# Engineering a nanobody against formate dehydrogenase subunit delta

Target, formate dehydrogenase subunit delta from Spongiibacteraceae (possibly one domain of it): MTNVTTNTLDSAEHLVRMANSIAENLRHGASSDSDAAQQVAHHLRRFWAGSMKTQLKQYVLAGGQGLSDVARQAIDLIG

Starting nanobody: EVQLVESGGGLVQAGDSLRLSCTASGRLSSDSVTAWFRQAPGKEREFVSVIISFINYTDYADSVRGRFSISADSAKNTVYLQMNSLKPEDTAVYYCAVLQDYGGMTDDFEKSFDHWGQGTQVTVSS

Predicted starting complex, target first:
């Protein structure tokens, strides 16, 4: 997947990196990948603006390259 | 109310290093977001770097990636920007900004920040 240029592309890249970081952090305290993904989904629902969640969902629909397995699973869970 | 004080700016030669500091005088929440922005004369203010300790995250603008490093010392309530291999195009006023509530962050990243320092001038001569 090629990067989209400008501020929009930077926003998506930030969101991907943030989502992966959250997933890695929450995996340490979780009993399974599935449990971690639910905790990440809870985090995104609680803290992230709707537009940010929409951008991540669009990114997944476009292929989702670079998202960890836990982060991708969490994005699927938020719908 | 949080007040931010930047320091460490100055006049340097291309290839030199500088370290900027941003010290908060009030309490920062554990989920605060700290970023550096810069504004060169006649240009729009642009993102430089961000640290979000709450989620163990740092990031950089492409123009500075690999040369600049952001870090935090929570005991001193201070965020640092180490600037190596400085170039004339890095000349700008550098601003420290804080978002006290991570959940307030939006896709209009810069406008999310609710506290700003006065800025410190960095000038890189060739």
């Amino acid at each position: 997947m090629t990067n989209v240029t400008t501020n929009t592309l930077d926003s998506a890249e930030h969101l991907v990196r943030m989502a992966n970081s959250i997933a890695e952090n929450l995996r340490h305290g979780a009993s399974s990948d599935s449990d971690a993904a639910q905790q990440v989904a809870h985090h995104l629902r609680r803290f992230w603006a709707g537009s940010m969640k929409t951008q991540l969902k669009q990114y997944v629909l476009a292929g989702g390259q670079g998202l960890s397995d836990v982060a991708r699973q969490a994005i699927d869970l938020i719908g | 109310e949080v007040q931010l004080v930047e320091s460490g700016g100055g006049l340097v030669q291309a290839g030199d290093s500088l370290r900027l500091s941003c010290t908060a005088s009030g309490r920062l929440s554990s989920d605060s977001v700290t970023a550096w922005f810069r504004q060169a004369p006649g240009k729009e203010r642009e993102f430089v770097s961000v640290i979000i300790s709450f989620i163990n995250y740092t990031d950089y603008a492409d123009s500075v990636r690999g040369r600049f490093s952001i870090s935090a010392d929570s005991a001193k309530n201070t965020v640092y920007l180490q600037m190596n291999s400085l170039k004339p195009e890095d000349t700008a006023v550098y601003y420290c900004a804080v978002l006290q509530d991570y959940g307030g962050m939006t896709d209009d990243f810069e406008k999310s920040f609710d506290h700003w320092g006065q800025g410190t001038q960095v000038t890189v001569s060739s």

The site was largely helical. Target His14, Arg17, Met18, Ser21 and Ile22 formed a partly polar, partly hydrophobic face that met CDR2 residues Ile55, Asn56, Tyr57 and Asp59. Nearby, target His43, Phe47 and Trp48 made an aromatic patch for CDR3 Tyr102, with binder Phe54 also resting on His43. Further along CDR3, Met105 lay against target Met18, and Asp107 hydrogen-bonded to target Ser51 and Gln55.

All structures and binding effects described here were predicted by computation, not measured in a laboratory. Numbering runs sequentially along each chain and follows no antibody scheme. Every candidate was compared with the parent sequence, the best nanobody up to that point.

Candidate 1. Y57F with G103A outperformed the starting sequence in silico. In CDR2, Phe57 packed against target Arg17 and Met18 as the tyrosine had, so these contacts did not require the hydroxyl. In CDR3, Gly103 had only grazed target Phe47, whereas Ala103 packed against it. The added methyl group plausibly filled a small hydrophobic gap, although neither edit was tested alone. Both were carried forward.

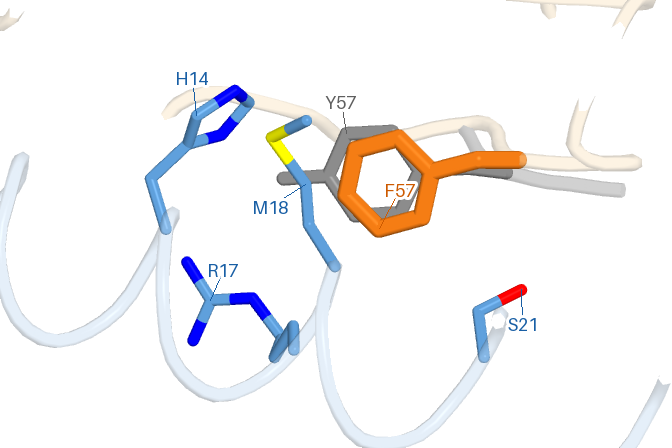
Y57F beside target His14, Arg17, Met18 and Ser21, with the old side chain in gray, the new one in orange and target residues in blue. Dashes in these pictures mark polar contacts in a single prediction; the text goes by what most predictions agree on, which may be fewer bonds.

Candidate 2. L99Q with M105Y was predicted to diminish binding sharply. Of these CDR3 residues, Leu99 had made no consistent target contact, while Met105 had rested on target Met18 and Met52. The candidate could not be placed reliably. A polar glutamine may have unsettled the loop, or the rigid tyrosine may have fitted poorly in this setting. The parent sequence was retained.

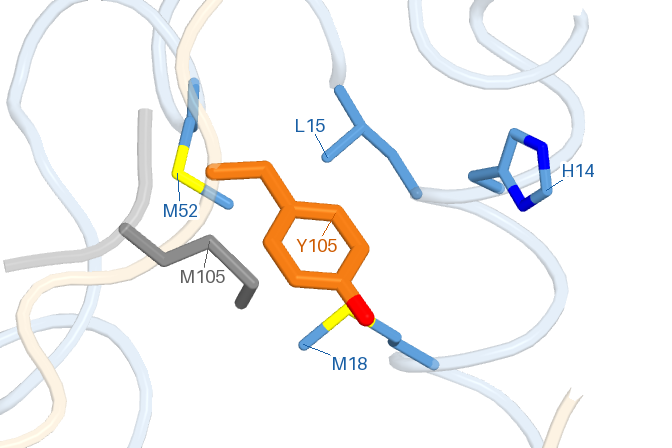
M105Y near target His14, Leu15, Met18 and Met52.

Candidate 3. F54V with F57S greatly underperformed the parent sequence in silico. In CDR2, Phe54 had covered target His43 and Phe47, and Phe57 had covered target Arg17 and Met18. No dependable binding mode remained, probably because the smaller side chains could not replace two broad aromatic surfaces. Both edits were dropped.

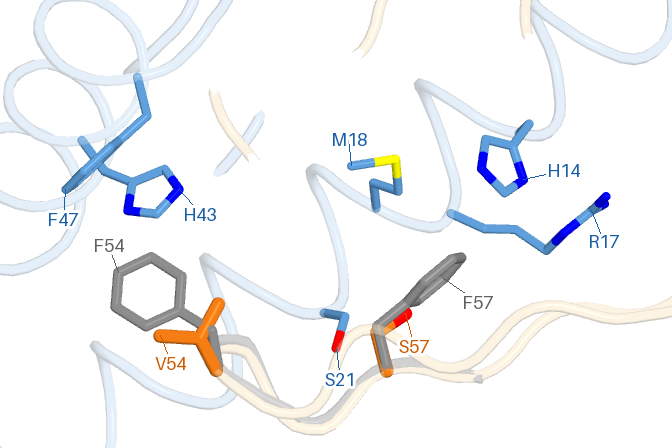
F54V and F57S overlaid on the parent pose, with target His14, Arg17, Met18, Ser21, His43 and Phe47.

Candidate 4. M105Y with D108P, both in CDR3, was predicted to boost binding. Tyr105 kept the packing on target Met18, gave up that on Met52 and added a hydrogen bond to His14. Asp108 had merely brushed target Val4, whereas Pro108 packed against target Leu9 and His14. The nanobody shifted: its Ser63 gained a hydrogen bond to target Asn7, its Tyr102 stopped packing on target Trp48, and its Asp107 lost the bond to target Ser51. Set beside candidate 2, this suggested that the accompanying edit mattered, with proline perhaps shaping the loop to suit tyrosine. Both edits entered the parent sequence.

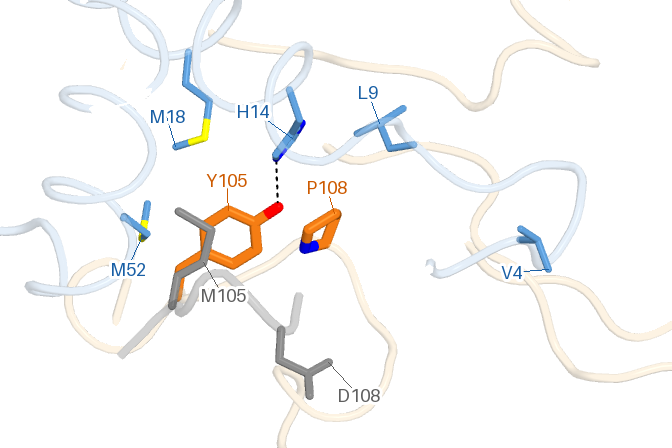
M105Y and D108P with target Val4, Leu9, His14, Met18 and Met52.

Candidate 5. The pair Y102A and Y105F was predicted to be very harmful. Binder Tyr102 had hydrogen-bonded to target His43 and Trp48 while packing on His43 and Phe47, and binder Tyr105 had bonded to target His14. The edits removed one ring and both hydroxyls from these CDR3 positions, which likely explained why no convincing complex emerged. Neither was kept.

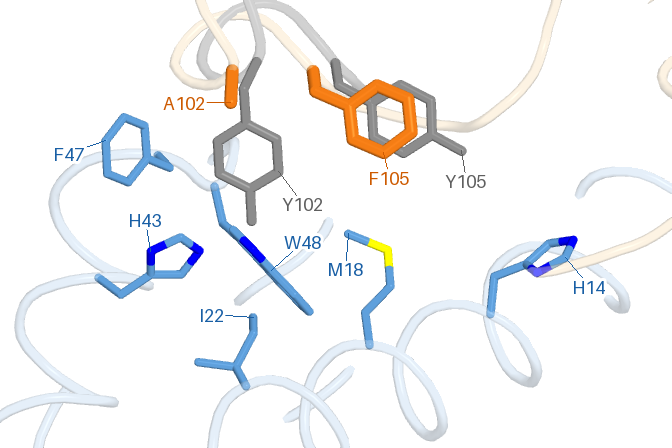
Y102A and Y105F among target His14, Met18, Ile22, His43, Phe47 and Trp48.

Candidate 6. L28T in CDR1 with S53K in CDR2 was predicted to be helpful. Neither position made steady contact with the target before or after. The only new feature brought binder Asp62 near target Glu13, a pairing of like charges, so the contacts did not explain the gain. This candidate became the parent sequence.

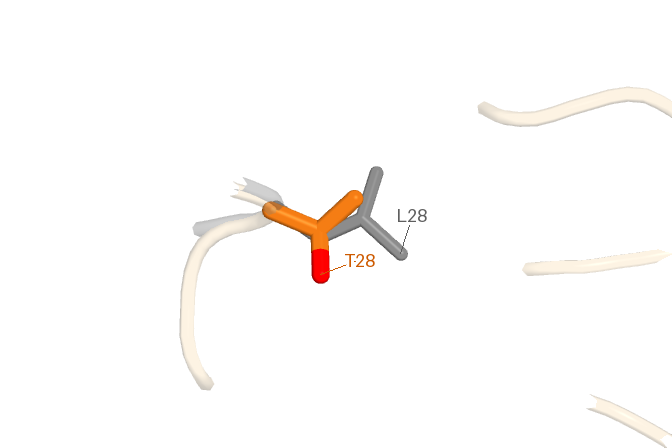
L28T, with no target residue close enough to be drawn.

Candidate 7. With I52V and Y105V, the nanobody underperformed by a wide margin in silico. Ile52 in CDR2 had only skimmed target Met18, but Tyr105 had packed on it and bonded to target His14. Valine is short and has no side-chain hydrogen-bonding group, a possible reason that the candidate found no reliable pose, although trimming residue 52 may also have contributed. The edits were discarded.

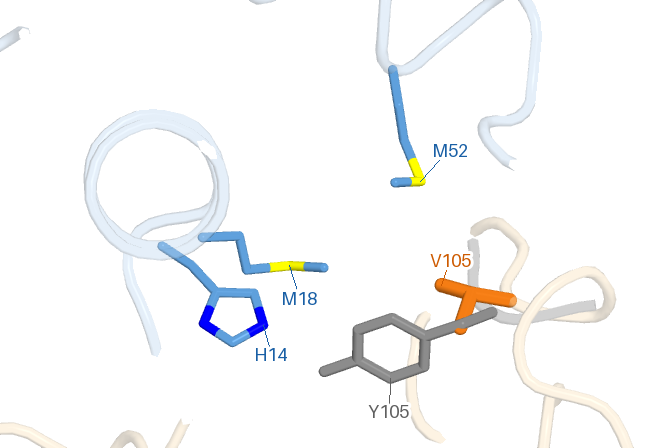
Y105V superimposed on the parent pose, near target His14, Met18 and Met52.

Candidate 8. F54M with Y102K was predicted to diminish binding severely. Both original rings had lain against target His43 and Phe47, and without them the nanobody's placement was uncertain. Flexible chains probably matched this aromatic patch less well, and lysine would have brought a charge that is costly to bury. The parent sequence stood.

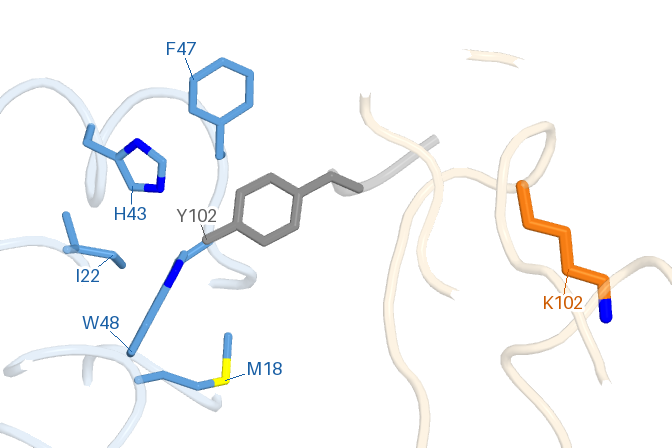
Y102K laid onto the parent pose, with target Met18, Ile22, His43, Phe47 and Trp48.

Candidate 9. Y102F with Y105F underperformed heavily in silico. Both rings survived, but the hydroxyls that had bonded to target His43, Trp48 and His14 were gone, and no trustworthy pose was found. This was a finer test than candidate 5: it implied that at least one hydroxyl mattered, without showing which. Both tyrosines stayed.

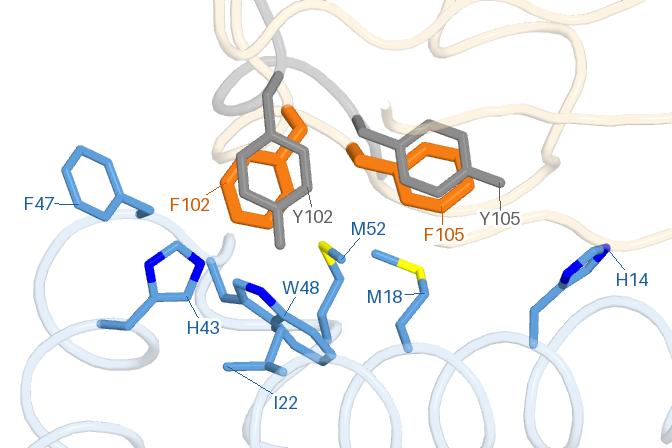
Y102F and Y105F with target His14, Met18, Ile22, His43, Phe47, Trp48 and Met52.

Candidate 10. F54L with D59T was predicted to be strongly harmful. Leu54 did not maintain the phenylalanine's contacts with target His43 and Phe47. Asp59 in CDR2 had formed a hydrogen bond with target His14 and a salt bridge with Arg17, whereas neutral Thr59 scarcely reached either. The pose shifted, bringing binder Tyr102 onto target Met18 and taking the binder's own framework Phe47 off target Leu9. Losing the ring, the charge pair or both could have accounted for the decline. The candidate was set aside.

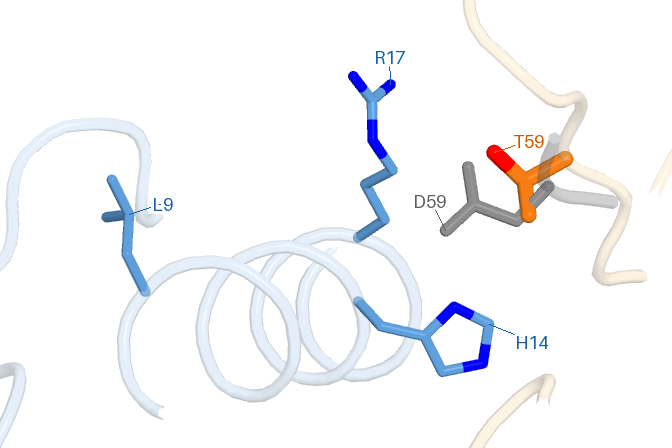
D59T beside target Leu9, His14 and Arg17.

Candidate 11. Combining F54Y and F57M was predicted to diminish binding greatly. Binder Phe57 by now lay across target His14, Arg17, Met18 and Ser21, a surface that methionine might have covered poorly. Tyr54 retained a ring, but its hydroxyl may have lacked room or a partner beside target His43 and Phe47. The modelled complex was too uncertain to separate these explanations, and neither edit was adopted.

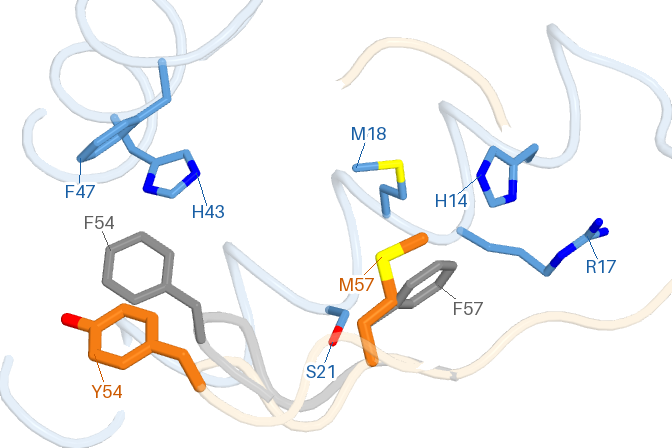
F54Y and F57M overlaid on the parent pose, near target His14, Arg17, Met18, Ser21, His43 and Phe47.

Candidate 12. I55Q with D59E markedly underperformed the parent sequence in silico. Binder Ile55 had packed on target Ile22 and made a backbone hydrogen bond to Ser21. Glutamine offered a polar group to that hydrophobic contact, while Glu59 kept its charge but may have been too long for the arrangement with target His14 and Arg17. No clear binding mode emerged, and the edits were dropped.

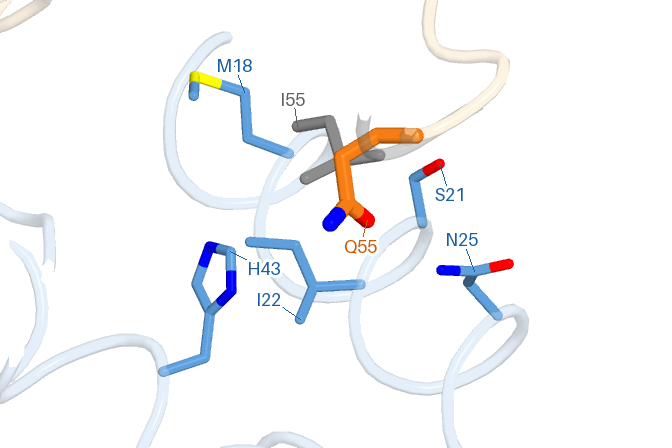
I55Q superimposed on the parent pose, with target Met18, Ser21, Ile22, Asn25 and His43.

Candidate 13. The CDR3 edits Y105Q and D107Y were predicted to be highly harmful. Glutamine can form hydrogen bonds, but it lacked the ring that Tyr105 had laid on target Met18. Asp107 had only lightly touched target Ser11 and Met52, and a bulky tyrosine may have crowded that edge. Without a reliable pose, both explanations remained tentative. The parent sequence was unchanged.

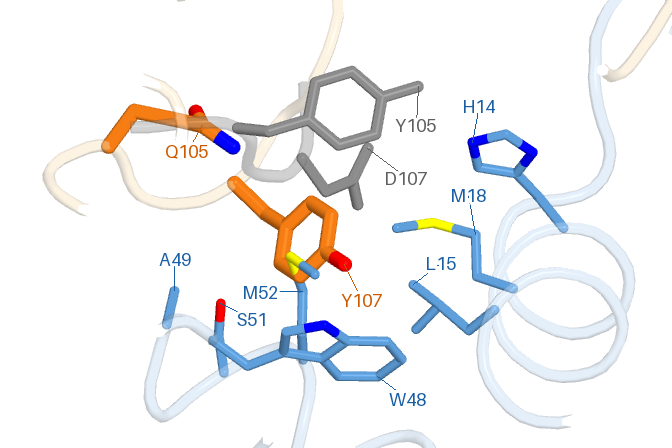
Y105Q and D107Y laid onto the parent pose, among target His14, Leu15, Met18, Trp48, Ala49, Ser51 and Met52.

Candidate 14. F57Y with Y102A underperformed drastically in silico. The first edit returned a hydroxyl to the ring lying on target Arg17 and Met18, and the second removed the side chain serving target His43, Phe47 and Trp48. The nanobody could no longer be positioned with confidence. Because Tyr57 had been accommodated in the starting complex, Y102A was the likelier cause, though it was not isolated. Neither edit was kept.

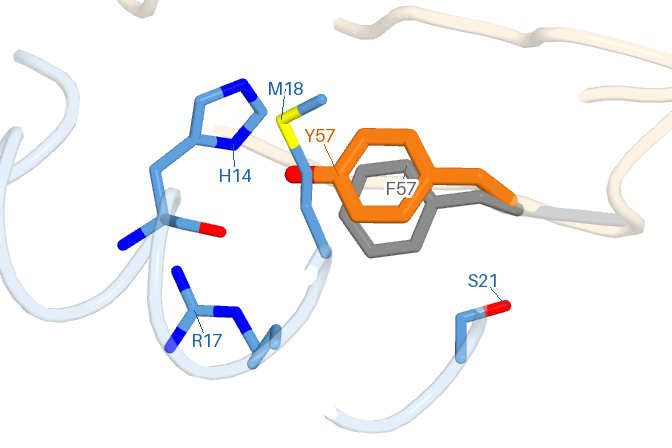
F57Y overlaid on the parent pose, beside target His14, Arg17, Met18 and Ser21.

Candidate 15. F54V with Y102W was predicted to diminish binding steeply. Of the two residues that had shared target His43 and Phe47, one shrank and the other grew, leaving no well-defined complex. Valine may have fallen short, and tryptophan probably could not reproduce the tyrosine's bonds to target His43 and Trp48. The pair was rejected.

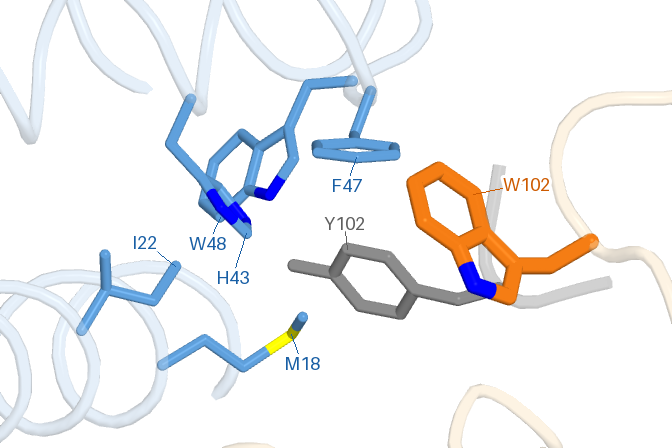
Y102W superimposed on the parent pose, near target Met18, Ile22, His43, Phe47 and Trp48.

Candidate 16. I55L with F57V was predicted to be severely harmful. Leucine altered the branching of the side chain that had met target Ile22, and valine removed the ring spanning target His14, Arg17, Met18 and Ser21. No credible pose resulted, suggesting that this part of CDR2 depended on shape as well as hydrophobicity. The parent sequence was retained.

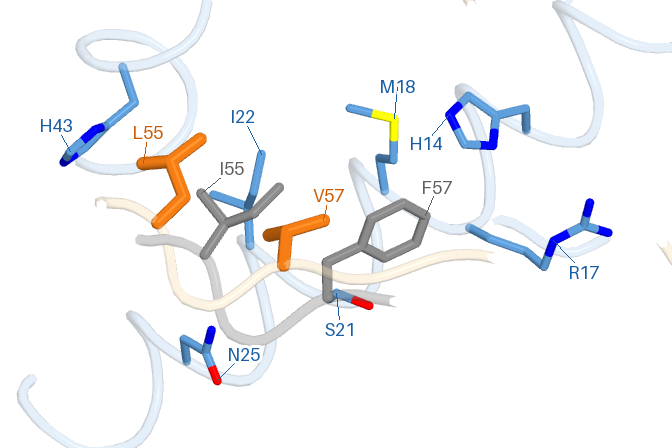
I55L and F57V with target His14, Arg17, Met18, Ser21, Ile22, Asn25 and His43.

The best design was candidate 6, carrying L28T, S53K, Y57F, G103A, M105Y and D108P. It far outperformed the starting nanobody in silico, and its interface was predicted with confidence.

Final nanobody: EVQLVESGGGLVQAGDSLRLSCTASGRTSSDSVTAWFRQAPGKEREFVSVIIKFINFTDYADSVRGRFSISADSAKNTVYLQMNSLKPEDTAVYYCAVLQDYAGYTDPFEKSFDHWGQGTQVTVSS

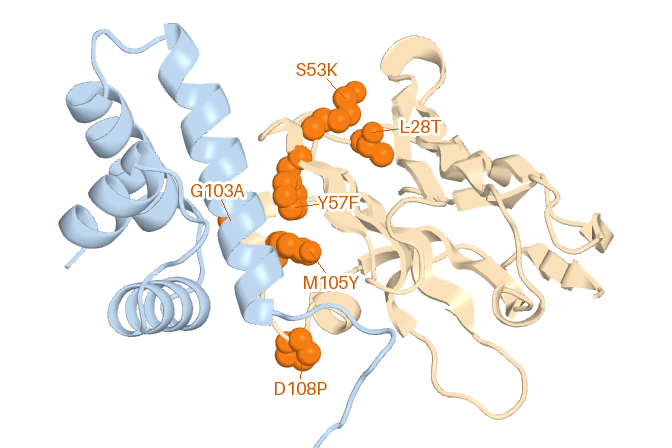
The whole final complex, with the target in pale blue, the binder in pale orange and side chains that differ from the start as orange spheres.

The predictions favored a binder that covered both parts of the site with aromatic rings and well-placed polar groups. At the target's His43, Phe47 and Trp48 patch, this meant binder Phe54 for packing, Tyr102 for packing and hydrogen bonds, and a small Ala103 alongside. On the target helix from His14 to Ile22, it meant binder Ile55 against Ile22, backbone bonds from residues 55 and 56 to Ser21, Phe57 across the helix, acidic Asp59 at His14 and Arg17, and Tyr105 between His14 and Met18. Tyr105 was favored in company with Pro108, although the proline's own packing was absent from the final interface. Binder Phe109 added cover on target His14, and framework residues reached target Asn7 and Leu9.

The predictions disfavored pairs of edits that removed the interface rings, stripped both CDR3 tyrosines of their hydroxyls, or altered Ile55 or Asp59, even conservatively. Since every edit came with a partner, these preferences apply more firmly to the combination of side chains than to any single one.